The target is a bacterial helix-turn-helix domain-containing protein.

Target sequence: MEIKDIIKHIHCYMELQNNAERITQEDMAKRIGISKRAYSEYYRGNNKPLGMKVLLRMLNKLTNDEIIKIVRMWQEDETRGRKREKKEKII

Starting nanobody, numbered sequentially along the chain: DVQLVESGGGSVQAGGSLRLSCAASGRSEDTLMEAWFRQAPGKEREFVVAILLKVRSTSYADSVKGRFTISVDNAKDTVYLQMNSLKPEDTAVYYCAAGEVTDDDDGGQYYWGLGTQVTVSS

Structure prediction before any mutation:
């Protein structure tokens, strides 16, 4: 799972909360408090470092259950990838 | 381009179960989300459950958690809603909705089915 997948998940959940009506990337950026260009780069996966404040703002737009699912999905994906390779980074 | 046909609605007594199907045709191979909404007479349409098909991430409304389960059969392009422990308050027309996910704002409007009636009597 990449950062862009997280962004797309949050975007989709917010559209569903909006009665399945589309929210443009420009509108999403306004709601989160960042520029449209920055949001579009996260959305497409062109900006690898996601700021902690931006992530928290995005998560605060979701329901409790949605937050948990996104965090658990990231954890599960990271655990699979780390079994083969990422142990060396800890050491 | 995407057409959605709901089926499996009907009448049951409280405590009973039903399984709704949403068959999609013309579904693109891009990321697709599917959701169920419901509308009771005189009320606004409300969200029930969604699934992001690519990653199988689900979100349920609080009123149905633990009773309803969404699942996907990709071979048949069909999404199922298993409804258990049904209550009279679940009586509504249930609508399937689907949306395309793209890198741009060009996924278009959501697609909707015509709905299937679910009636739960006490």
């Amino acid at each position: 799972m990449e950062i862009k997948d997280i962004i797309k998940h949050i975007h989709c959940y917010m559209e569903l909360q909006n009665n399945a009506e589309r929210i443009t990337q420009e509108d999403m950026a306004k709601r989160i408090g960042i520029s449209k260009r920055a949001y579009s780069e996260y959305y497409r996966g062109n900006n690898k470092p996601l700021g902690m404040k931006v992530l928290l703002r995005m998560l605060n737009k979701l329901t409790n259950d949605e937050i948990i699912k996104i965090v658990r999905m990231w954890q599960e994906d990271e655990t699979r990838g780390r079994k083969r390779e990422k142990k060396e980074k800890i050491i | 381009d995407v057409q959605l046909v709901e089926s499996g609605g009907g009448s049951v007594q409280a405590g009973g179960s039903l399984r709704l199907s949403c068959a999609a045709s013309g579904r693109s191979e891009d990321t697709l989300m599917e959701a169920w909404f419901r509308q009771a007479p005189g009320k606004e349409r409300e969200f029930v459950v969604a699934i992001l098909l690519k990653v199988r991430s689900t979100s349920y409304a609080d009123s149905v958690k633990g009773r309803f389960t969404i699942s996907v059969d990709n071979a048949k392009d069909t999404v199922y809603l298993q409804m258990n422990s049904l209550k009279p308050e679940d009586t509504a027309v249930y609508y399937c909705a689907a949306g395309e996910v793209t890198d741009d704002d060009d996924g278009g409007q959501y697609y909707w089915g015509l709905g299937t009636q679910v009636t739960v009597s006490s």

All structures and binding outcomes here were computed, not measured.

Carrying D103W and G108S, the first design was predicted to attach less firmly than the starting nanobody, which remained the template. In CDR3, D103 had formed a salt bridge with target K8, and G108 a backbone hydrogen bond with target R22. The new complex was too uncertain to interpret, though serine may have restricted a backbone that needed glycine's flexibility.

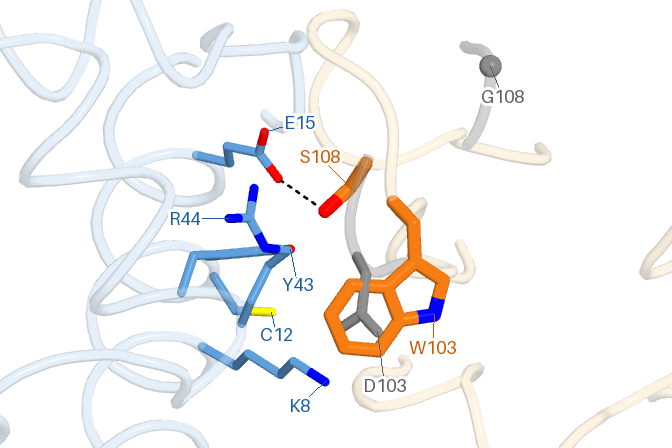
D103W and G108S near target K8, Y43 and R44, with old side chains gray, new ones orange and target residues blue. The close-ups each come from a single predicted structure, whose polar contacts are dashed; the discussion ignores those that don't recur across predictions.

D105I, G108T and Y110E yielded a binder predicted to grip far less firmly, with no reliable placement. D105 had hydrogen-bonded to the backbone of target Q25, while Y110 had lain against target E15, A20 and R22. Glutamate at 110 could have repelled target E15, but all three CDR3 edits were suspects.

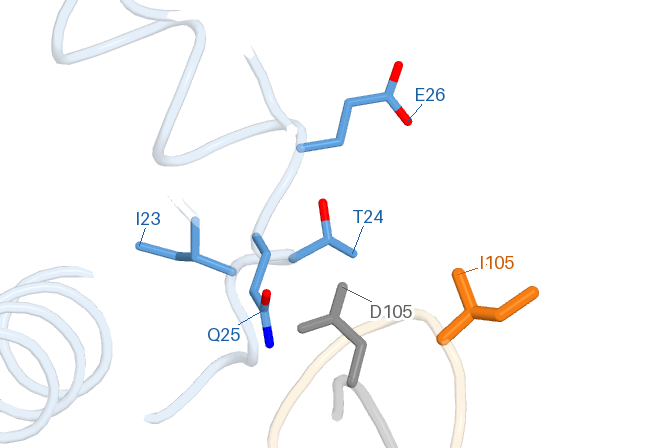
D105I, overlaid on the template's pose, near target T24 and Q25.

Computationally, the design with D104K, G108L and Y110T bound far less favorably than the template. Its position was unresolved. Lysine put a positive charge where D104 had paired with target R44, and threonine offered much less surface than the tyrosine ring, so either may have compounded the loss of glycine.

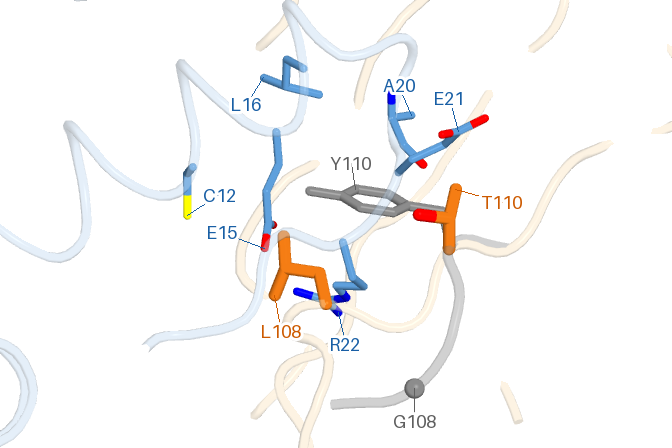
Y110T and G108L, overlaid on the template's pose, near target E15, A20 and R22.

When T102Y and Y110Q were made, the binder was predicted to bind worse. T102 had reached target Y43 through its backbone, which tyrosine could in principle also do. Glutamine may have been a poor substitute for the ring at 110, but the model was too uncertain to tell.

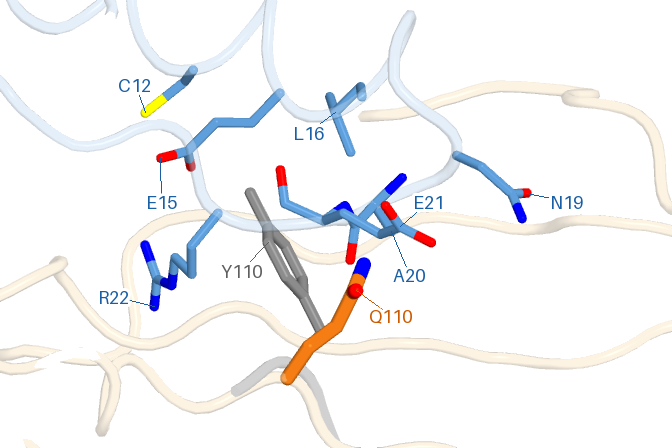
Y110Q, overlaid on the template's pose, near target E15, A20 and R22.

With T58I, V101I and D104L, the predicted hold was essentially unchanged. The binder shifted, and position 58 in CDR2 lost its hydrogen bonds to target K69. L104 traded the salt bridge to target R44 for a backbone bond to target Q25, while the larger I101 reached beyond target K8 to C12 and Y43. Gains and losses apparently balanced, and the template stayed.

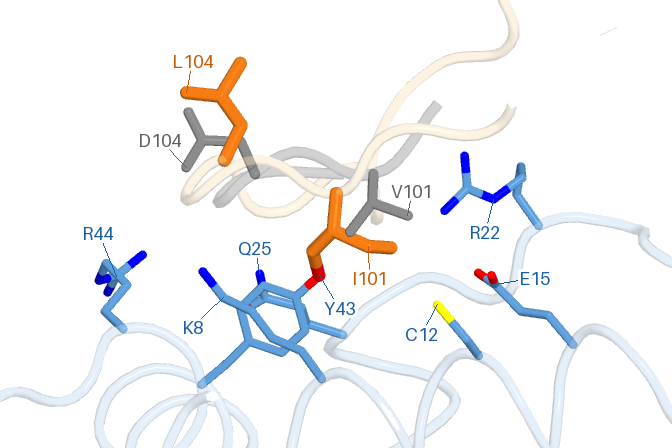
V101I and D104L among target K8, C12, Q25, Y43 and R44.

When E100M, D103G and G108P were introduced, predicted binding declined, and no dependable complex emerged. Both E100 and G108 had bonded to target R22 through their backbones. Proline stiffens a loop and lacks an amide hydrogen, so it may have disturbed that arrangement.

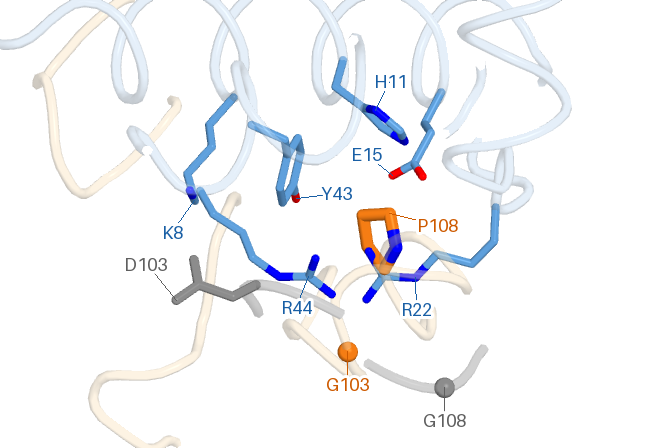
D103G and G108P, overlaid on the template's pose, near target K8, R22 and R44.

Carrying D103Y and Y110F, the binder was expected to attach about as firmly as the template. In a shifted pose, Y103 made no lasting contact, suggesting that the salt bridge to target K8 was dispensable here. F110 gave up tyrosine's hydrogen bond to target E15 but reached target C12 and L16, nonpolar partners suited to a plain ring. Neither edit was kept.

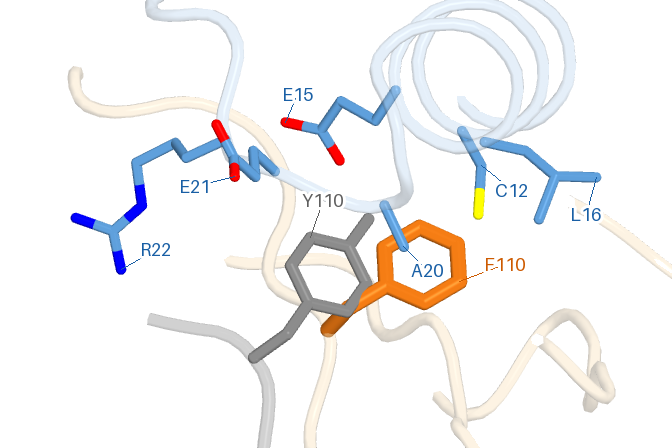
Y110F beside target C12, E15, L16 and A20.

L52R, D103Y and D105G yielded a weaker predicted grip and an uncertain pose. Since D103Y had been tolerated alongside Y110F, suspicion fell more on the other edits. Arginine added charge in CDR2 where leucine had rested on target H9, and glycine removed a side chain that had touched target T24 and Q25.

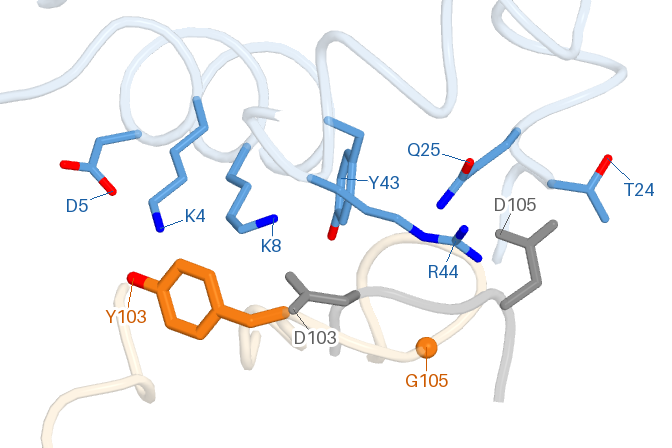
D103Y and D105G, overlaid near target K8, T24, Q25 and R44.

Computationally, the design with T102R and Y110R bound comparably to the template, which was retained. The binder shifted, leaving R102 only grazing target K8 and Y43. R110 formed a salt bridge with target E15 and bonded to the backbone of target A20, but nearby target R22 may have offset that attraction with its like charge.

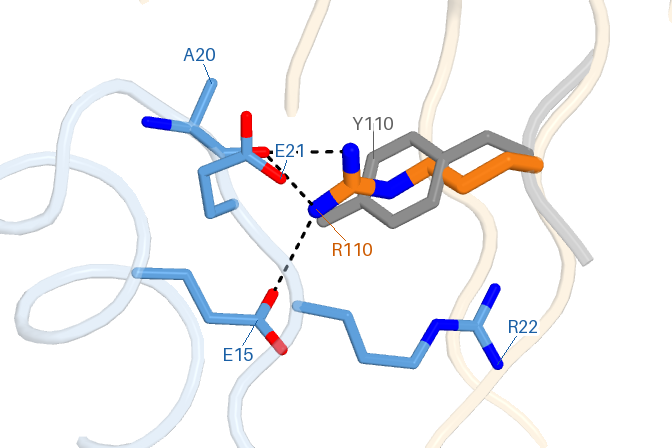
Y110R near target E15, A20 and R22, with the old binder overlaid on the new pose.

With S57T, G108F and Y110F made together, the binder was predicted to bind worse and could not be placed reliably. S57 in CDR2 had hydrogen-bonded to target Y13, and a branched threonine might have crowded that site. Y110F had been tolerated before, whereas every design replacing G108 had lost ground.

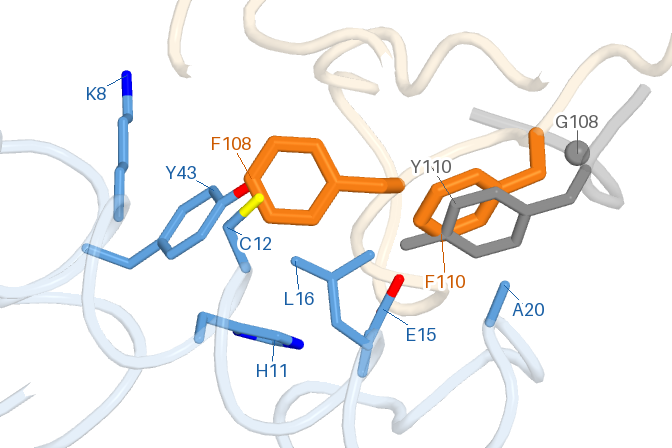
Y110F and G108F near target K8, C12, E15 and L16.

With L52Y and Y110F, the modelled hold stayed about the same. Y52 left target H9 to lie against target Y13, L16 and K69 and hydrogen-bond to E66, while F110 again reached target L16. The accompanying shift cost binder S57 its contacts with target Y13 and M73, perhaps cancelling the gain. The template did not change.

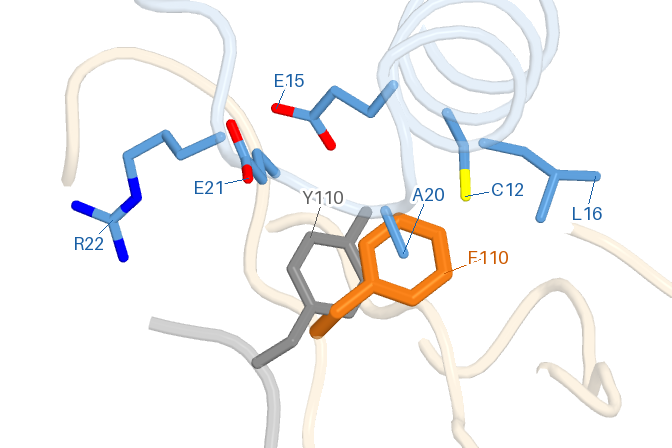
Y110F near target E15, L16 and A20.

When K54Y and V101H were introduced, predicted binding improved greatly, and this design became the template. V101 had simply leaned on target K8. H101 bonded to that residue through its backbone, touched target C12, and hydrogen-bonded to target E15 and R22. Histidine's flat ring can both donate and accept hydrogen bonds, which suits such a mixed patch. Position 54 in CDR2 had no stable contact before or after, making H101 the likelier contributor, though it was not tested alone. The pose also moved, bringing binder D30 and L32 onto target K8.

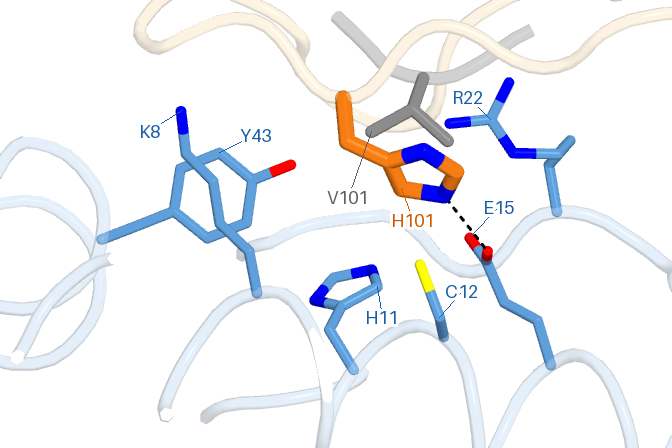
V101H among target K8, C12, E15 and R22.

Carrying V55D, D106E and Y110F, the next design was predicted to attach more firmly still, and it became the template. Position 55 remained marginal, and E106 lost aspartate's hydrogen bond to the backbone of target Q25. F110 moved from target A20 and R22 to cover C12, E15, L16 and A20, while binder F37 gained contact with target L16. Better nonpolar packing was a plausible cause. However, earlier Y110F designs had brought no gain, so any benefit may have depended on H101 or the accompanying edits.

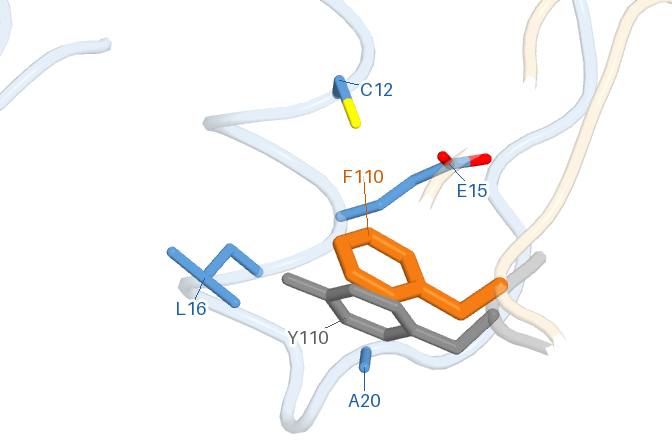
Y110F against target C12, E15, L16 and A20, with the old binder overlaid on the new pose.

L32Y, L52S and R56G yielded a binder predicted to grip less firmly than this template. In CDR1, Y32 gained a hydrogen bond to target E15 but abandoned leucine's contacts with target K8 and H9. The small S52 no longer reached target Y13, and position 56 stayed out of contact. As the binder shifted, its F37 also left target L16, so lost packing probably outweighed the new bond.

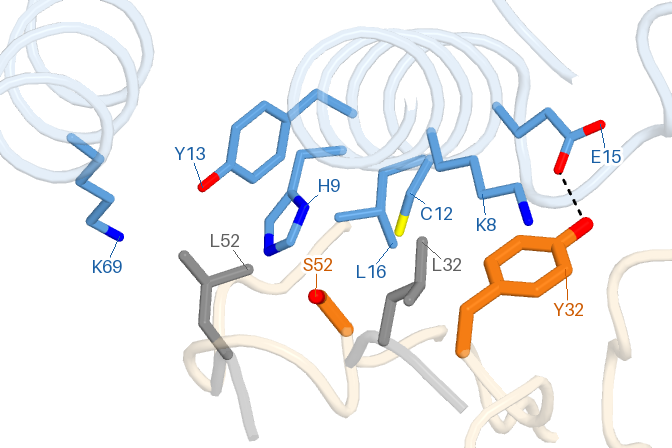
L32Y and L52S near target K8, H9, C12, Y13 and E15.

Computationally, the design with H101V, G107P and F110Y bound far less favorably. In the template, H101 had nestled among target K8, H11, C12 and Y43, hydrogen-bonding to E15 and Y43. Valine merely skimmed this site, and Y110 retreated to target A20 and R22. These reversions supported the value of H101 and F110, although proline, replacing a glycine at the interface's edge, may also have distorted the loop.

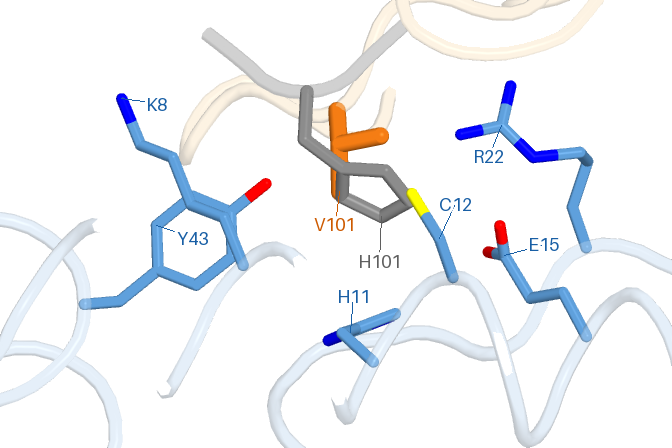
H101V near target K8, H11, C12, E15 and Y43.

When L52H, D103E and F110V were made, the binder was predicted to bind much worse. H52 made broader contact than leucine, including a hydrogen bond to target H9. E103 kept aspartate's salt bridge to target K4 but lost the one to K8. V110 lost all steady contact, probably being too short to span target C12 to A20.

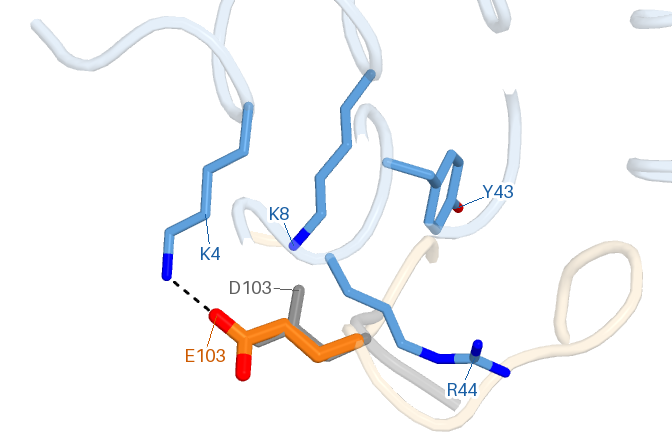
D103E near target K4, K8 and R44.

The best design overall carried K54Y, V55D, V101H, D106E and Y110F. It was predicted to bind far better than the starting nanobody, with a confidently modelled interface.

Final sequence: DVQLVESGGGSVQAGGSLRLSCAASGRSEDTLMEAWFRQAPGKEREFVVAILLYDRSTSYADSVKGRFTISVDNAKDTVYLQMNSLKPEDTAVYYCAAGEHTDDDEGGQFYWGLGTQVTVSS

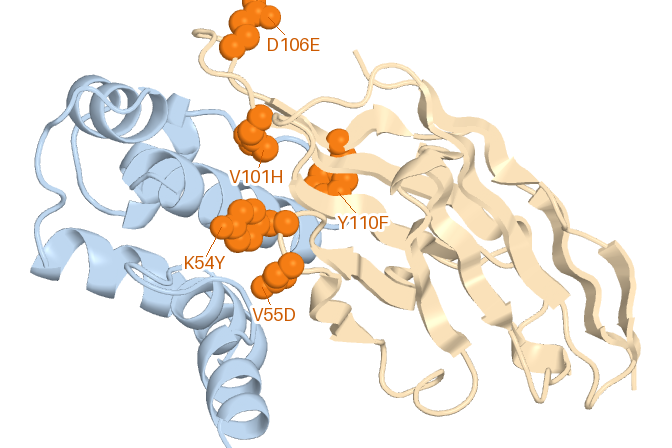
The final complex, with the target pale blue, the binder pale orange and side chains differing from the start as orange spheres.

The predictions favored a binder that covers the target surface from K8 to A20 with rings and nonpolar side chains. In CDR3, that meant histidine at 101, hydrogen-bonding to target E15 and Y43, together with phenylalanine at 110 over target C12 and L16. Binder L32, M33, F37, F47, L52 and W112 completed this packing. Around it, D103 paired with target K4 and K8, while the backbone at 58, 102, 105 and 108 bonded to target K69, Y43, Q25 and R22, respectively.

The predictions argued against replacing G108, putting small or acidic residues at 110, returning 101 to valine, or trading the packing of L32 and L52 for a polar contact. Because edits always came in groups, each preference for a single position remains an inference.